Client: The target is the FCD domain protein from Microbacterium: MEHGLVEVHRNGATRVAPLDFDQIRDAIALFGDSWIGSVRHAMPQIREDDVAYLVELTDDMSAAGQARDVLAYGVALRAIAIGFARLEGNALRESVIELLGPQIRRFTQRSGGAFDWTASERSTREIREAIVRRDAVQTRAALVILFDDVLPGVVDRTAARGR

The starting nanobody, numbered sequentially like the target, is: QVQLVEYGGGSVQAGGYLRLSCVASGSISGIYLMGWYRQAPGKERELVASINVVGRTKYADSVKGRFTISRDNAKNTVYLQMNSLKPEDTAVYYCAAIEFLRSDPDYWGQGTQVTVSS

Structure prediction before any mutation:
Amino acid sequence: MEHGLVEVHRNGATRVAPLDFDQIRDAIALFGDSWIGSVRHAMPQIREDDVAYLVELTDDMSAAGQARDVLAYGVALRAIAIGFARLEGNALRESVIELLGPQIRRFTQRSGGAFDWTASERSTREIREAIVRRDAVQTRAALVILFDDVLPGVVDRTAARGR
Amino acid sequence: QVQLVEYGGGSVQAGGYLRLSCVASGSISGIYLMGWYRQAPGKERELVASINVVGRTKYADSVKGRFTISRDNAKNTVYLQMNSLKPEDTAVYYCAAIEFLRSDPDYWGQGTQVTVSS
């Protein structure tokens, strides 16, 4: 199974599957739920070195946003989520996040013009501040906004463009 | 958990070029940084080039402008393009990886010899 990105047509040809915006919305929701769920378990485990690594990735995410580089933004976002799963020590959650990677990559590759960089930058800043403070409540709140409002908005605008 | 396999070493004349590749396999989702180190006879292992998960790179001063590190996330592969090779670049080149939340390389390849003759 190729993570749902490859179809085999009846004539034997293999093609990249067309975008399924409902599937993309589901992947974003599951990714967000998985990350949000990890926060309360990861934060008690967090150390100063861990904060430094995660903050560096939020800085990379912010730089990607300033460059309007949707692919780098998505890579940084996924890396931060993996960091939380590793802090939690939950290999199954890490596997779920990794499984969703191809869906998120397809979305980011095709959604660049639909991104709300002001909202995305605000979310990145809020996540960074919450990590610095080791604040699980603030972290979850920032992630809820990102995954319930900001990223679904990008999907809706991408779908409206017919892409 | 993580295995690193180097390809592309060999012998070339000064001024020549080589391209090394490093394929990562195993539990790679936690790899934060990958890079190339080298060790010449009688010397300590030194960082040559590194690349993080978002593509940010670092280079040793001795190779800037001549070497380029890149990655292909779909293939879990990191490349080192080595141009304008000098005899001083002769060394065993090691692929290395640092796991997220770690500070030193956790995983090393077995090394590949690069020999540059004058």

Consultant: All structures and binding effects here are computed, and would need confirming by experiment.

Client: In which direction does changing the binder's tyrosine 32 to asparagine, in CDR1, push binding?

Consultant: Upward, by prediction. Tyr32 lies against the target's Tyr53 and Leu57, whereas Asn32 hydrogen-bonds to Tyr53. The binder's Arg56 and Leu101 also gain packing, so the smaller residue may allow a closer fit. This design becomes the baseline.

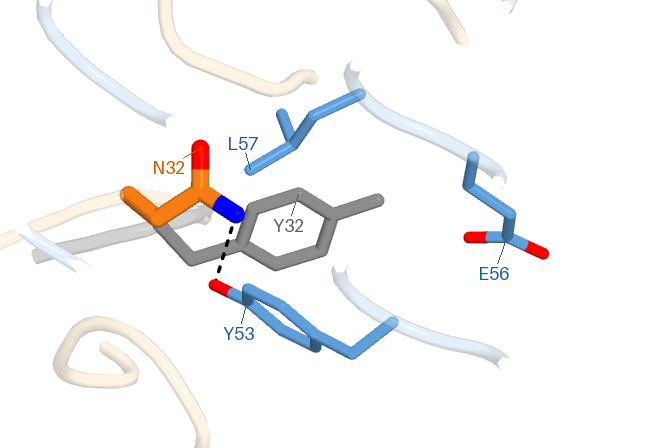
Tyrosine 32 to asparagine, with the old side chain gray, the new one orange, and target Tyr53, Glu56 and Leu57 blue. Throughout, dashed lines are the polar contacts of just the one model drawn; only those that persist from model to model count as bonds in the text.

Client: Are valine 54 to phenylalanine and arginine 56 to histidine, together in CDR2, expected to increase affinity?

Consultant: No, a large decrease is expected, with no reliable pose. In the baseline, Val54 touches the target's Asp60, Val75 and Ala76, while Arg56 forms salt bridges with its Glu56 and Asp60. Added bulk or lost charge could be responsible. Neither substitution is kept.

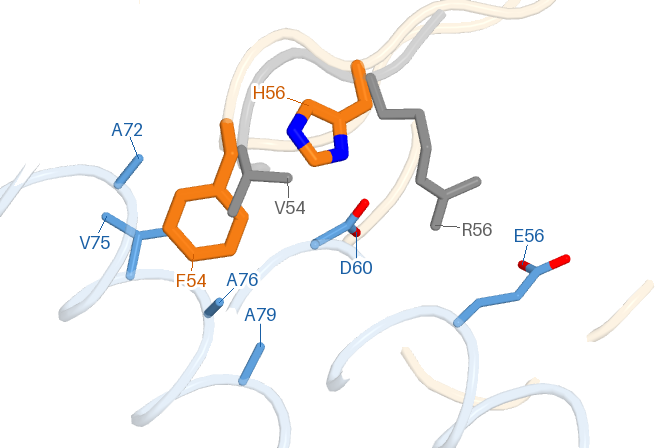
Valine 54 to phenylalanine and arginine 56 to histidine, overlaid on the earlier pose near target Glu56, Asp60, Val75 and Ala76.

Client: Summarise the consequence of leucine 101 to alanine, in CDR3.

Consultant: Reduced predicted binding, so leucine stays. It reaches the target's Tyr53, Leu54, Gly83, Arg86 and Leu87, while alanine reaches only Tyr53 and loses the backbone hydrogen bond to it. The binder's Phe100 changes partners, and its Arg102 nears the like-charged target Arg47. A methyl group seems too small here.

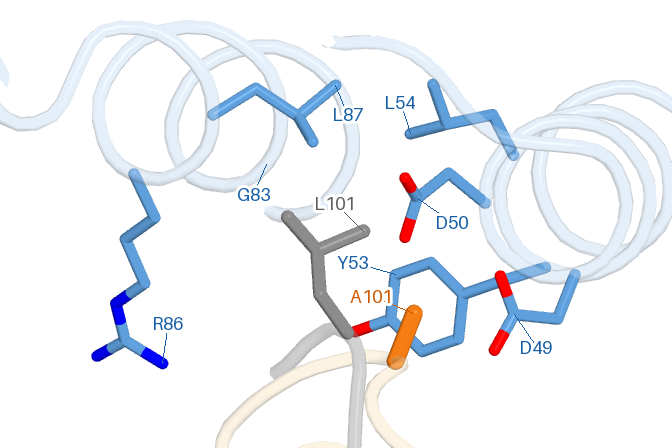
Leucine 101 to alanine, beside target Tyr53, Leu54, Gly83, Arg86 and Leu87.

Client: Quick sanity check on arginine 56 to tyrosine: gain, loss, or wash?

Consultant: A large predicted loss, and the binder cannot be placed with confidence. Neutral tyrosine cannot make arginine's salt bridges to the target's Glu56 and Asp60, which probably explains it. The baseline stands.

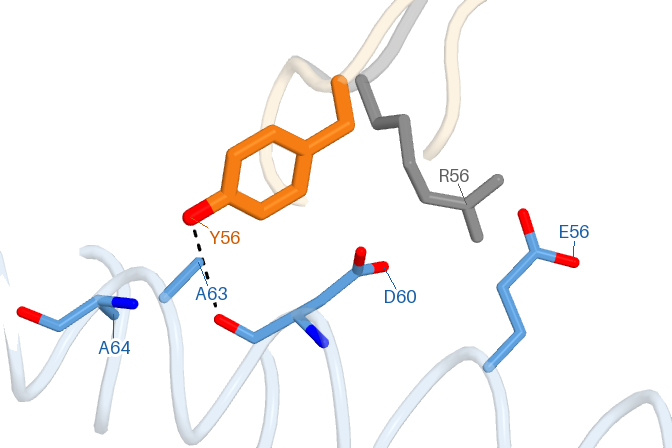
Arginine 56 to tyrosine, near target Glu56 and Asp60.

Client: With leucine 101 to methionine and arginine 102 to lysine, is the design a poorer binder than the baseline?

Consultant: No, it is modelled as a better one, and both substitutions carry forward. Flexible Met101 keeps leucine's contacts and also reaches the target's Asp50. Position 102 only grazes target Tyr53 with either residue. The contacts point toward methionine, but the two effects cannot be separated.

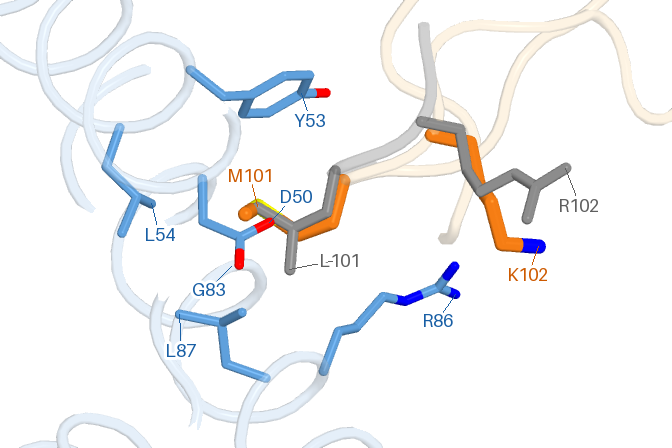
Leucine 101 to methionine and arginine 102 to lysine, with target Asp50, Tyr53, Leu54 and Leu87.

Client: Which way does valine 54 to alanine push binding?

Consultant: Steeply downward in the prediction, so valine remains. Alanine still touches the target's Asp60 but loses Val75 and Ala76, suggesting that valine's branches are needed to reach that nonpolar patch.

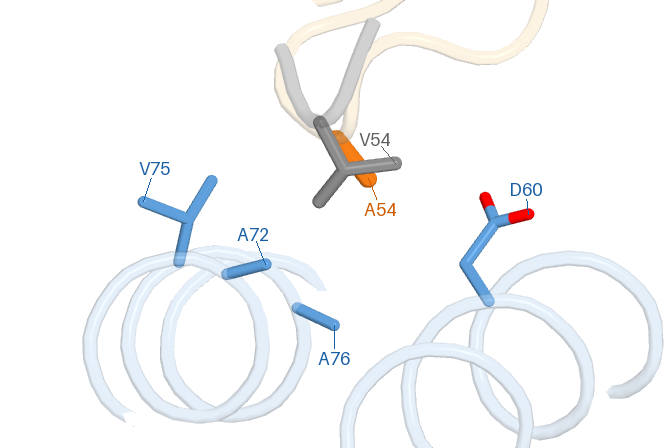
Valine 54 to alanine, facing target Asp60, Val75 and Ala76.

Client: Should phenylalanine 100 to isoleucine, in CDR3, increase affinity?

Consultant: Yes, an increase is expected, making this the baseline. Both residues rest on the target's Ala79 and Ile82. The ring's packing against target Arg86 gives way to hydrogen bonds to that arginine from the backbones of binder Ile100 and Gly30. Perhaps the smaller side chain lets both loops approach. Meanwhile, the binder's Val54 trades target Val75 for Ala72.

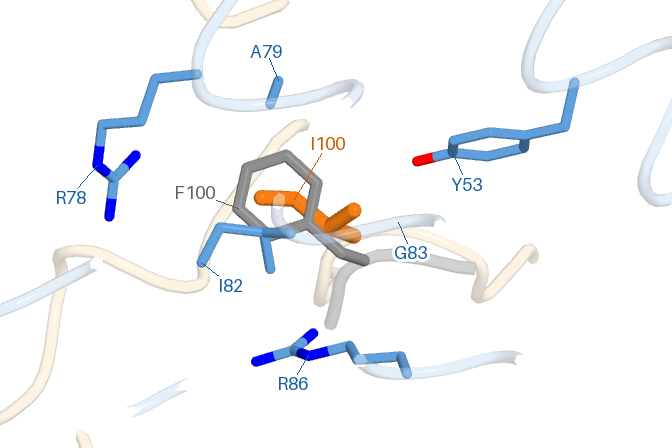
Phenylalanine 100 to isoleucine, beside target Ala79, Ile82 and Arg86.

Client: What is the consequence of leucine 33 to aspartate, in CDR1?

Consultant: Enhanced binding is predicted, and the aspartate is retained. Leucine has no consistent contact with the target and aspartate merely brushes its Tyr53, so the contacts do not explain the gain.

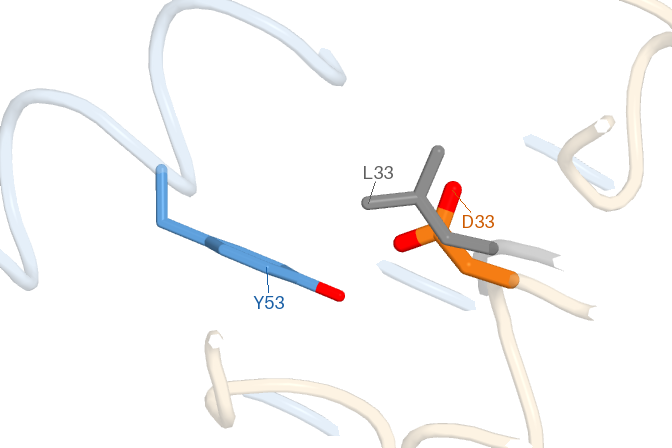
Leucine 33 to aspartate, near target Tyr53.

Client: Arginine 56 to glutamate: gain, loss, or wash?

Consultant: A heavy computed loss, so arginine stays. Its salt bridges give way to a negative charge beside the target's own acidic Glu56 and Asp60. The pose shifts, plausibly through repulsion.

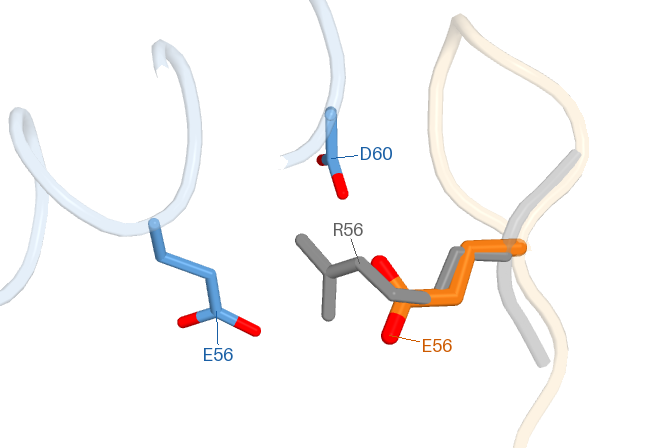
Arginine 56 to glutamate, opposite target Glu56 and Asp60.

Client: Does valine 54 to arginine make a poorer binder than the baseline?

Consultant: Yes, a far poorer one by prediction, and it is dropped. Arginine adds a salt bridge to the target's Asp60 and still touches Ala72, but loses Ala76. The new charge pair apparently cannot replace a compact nonpolar fit.

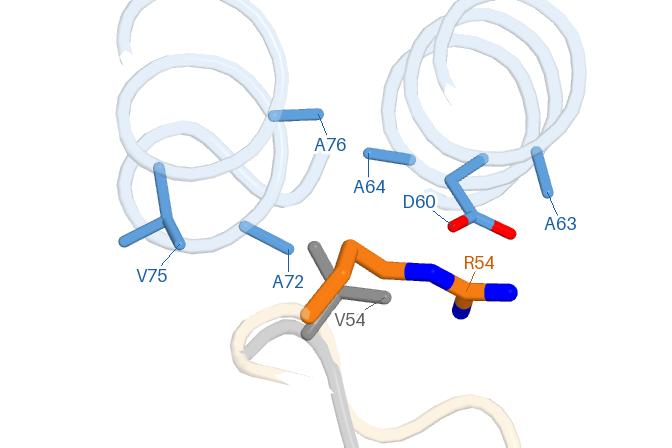
Valine 54 to arginine, with target Asp60, Ala72 and Ala76.

Client: Where does valine 54 to tyrosine take binding?

Consultant: Sharply downward in the model, so valine stays. Tyrosine adds packing on the target's Leu57 and Val75 and hydrogen-bonds to the backbone of Val75 and Ala76. However, it loses Ala72, and the binder's Arg56 stops packing against target Asp60. The ring may be too bulky for its neighbours to sit well.

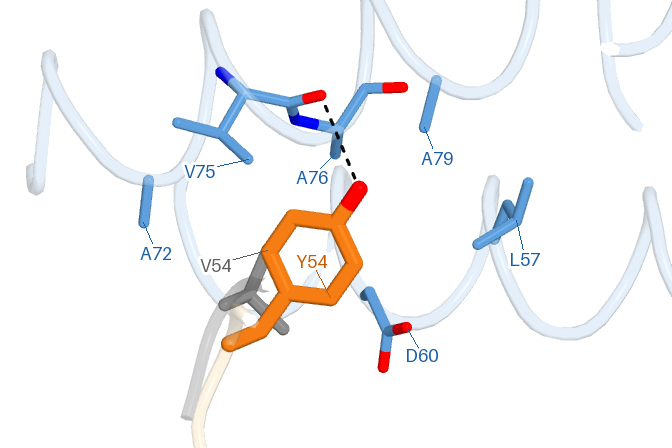
Valine 54 to tyrosine, among target Leu57, Asp60, Ala72, Val75 and Ala76.

Client: Would asparagine 52 to arginine, in CDR2, plus lysine 102 to leucine be expected to raise affinity?

Consultant: No, the prediction is a large drop, without a trustworthy pose. Baseline Asn52 hydrogen-bonds to the target's Asp60, while Lys102 hardly meets the target. That makes position 52 the likelier cause, though it is not isolated. Both substitutions are discarded.

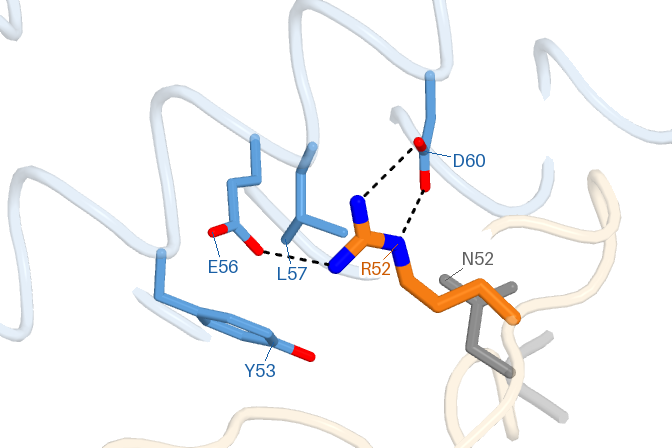
Asparagine 52 to arginine, near target Glu56 and Asp60.

Client: Sum up arginine 56 to tyrosine on the present baseline.

Consultant: Greatly reduced predicted binding, as before. This time tyrosine is seen just skimming the target's Glu56, with both salt bridges gone. The intervening substitutions do not appear to make arginine dispensable, and it stays.

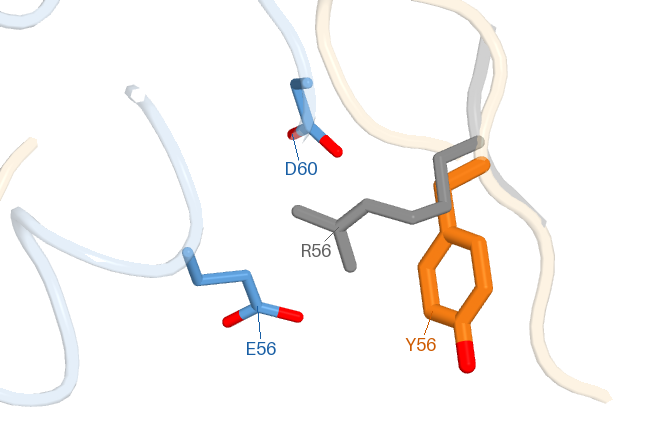
Arginine 56 to tyrosine, beside target Glu56 and Asp60.

Client: Asparagine 52 to arginine with arginine 56 to lysine: gain, loss, or wash?

Consultant: A large modelled loss, leaving the baseline unchanged. Arg52 replaces asparagine's hydrogen bond with salt bridges to the target's Glu56 and Asp60, while Lys56 bridges only to Glu56. The binder's Val54 also loses target Ala72. Either substitution could be responsible, but extra positive charge alone seems insufficient, and placement probably matters.

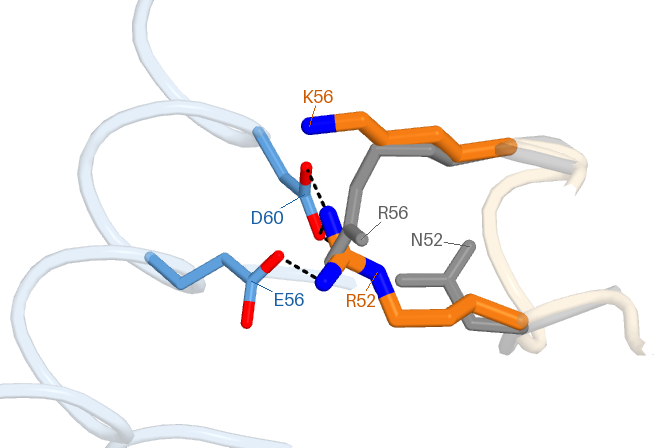
Asparagine 52 to arginine and arginine 56 to lysine, facing target Glu56 and Asp60.

Client: Is the design with methionine 101 to glutamine a poorer binder than the baseline?

Consultant: Yes, it is predicted to be much poorer, and its pose is too uncertain to read. Glutamine is about methionine's length, but its polar amide probably suits the target's Tyr53, Leu54 and Leu87 badly. Methionine remains.

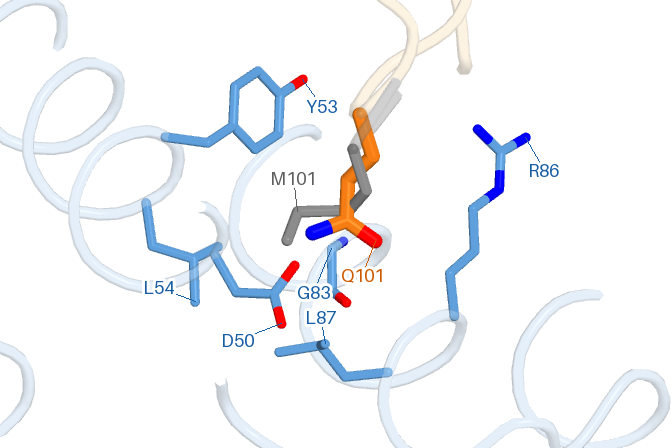
Methionine 101 to glutamine, with target Tyr53, Leu54 and Leu87.

Client: Which design is best overall?

Consultant: The one carrying Asn32, Asp33, Ile100, Met101 and Lys102. It is predicted to bind far better than the start, with a confidently modelled interface. Its sequence is: QVQLVEYGGGSVQAGGYLRLSCVASGSISGINDMGWYRQAPGKERELVASINVVGRTKYADSVKGRFTISRDNAKNTVYLQMNSLKPEDTAVYYCAAIEIMKSDPDYWGQGTQVTVSS

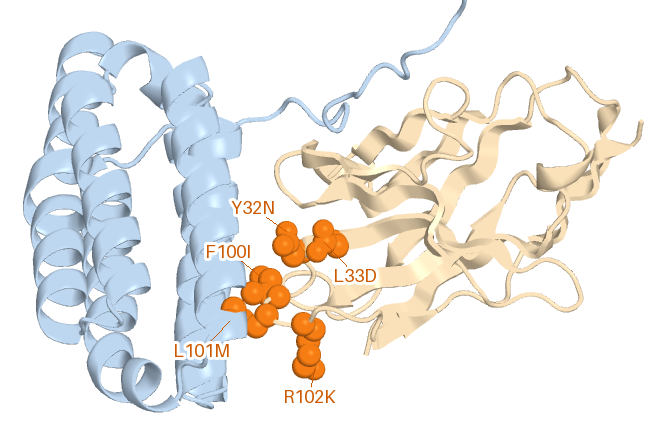
The final complex, with the target pale blue, the binder pale orange, and side chains that differ from the start as orange spheres.

Client: What does this target want from a binder?

Consultant: The predictions favor three main features on its helical face. The acidic Glu56 and Asp60 suit arginine at binder position 56, supported by Asn52. The patch around Ala72 and Ala76 suits a compact, branched valine at 54. The surface around Tyr53, Leu54 and Leu87 suits a long hydrophobic residue at 101, such as methionine.

They also favor isoleucine over phenylalanine at 100 and asparagine over tyrosine at 32, alongside new hydrogen bonds to the target's Arg86 and Tyr53. Aspartate is preferred at 33, for unclear reasons. The binder's Ser29, Val53 and Glu99, never varied, meet target Glu98, Val75 and Arg86 respectively.

The predictions argue against neutral or acidic replacements at 56, smaller or bulkier ones at 54, and tiny or polar ones at 101. Arginine at 52 also looks unfavorable, although it appears only in paired substitutions.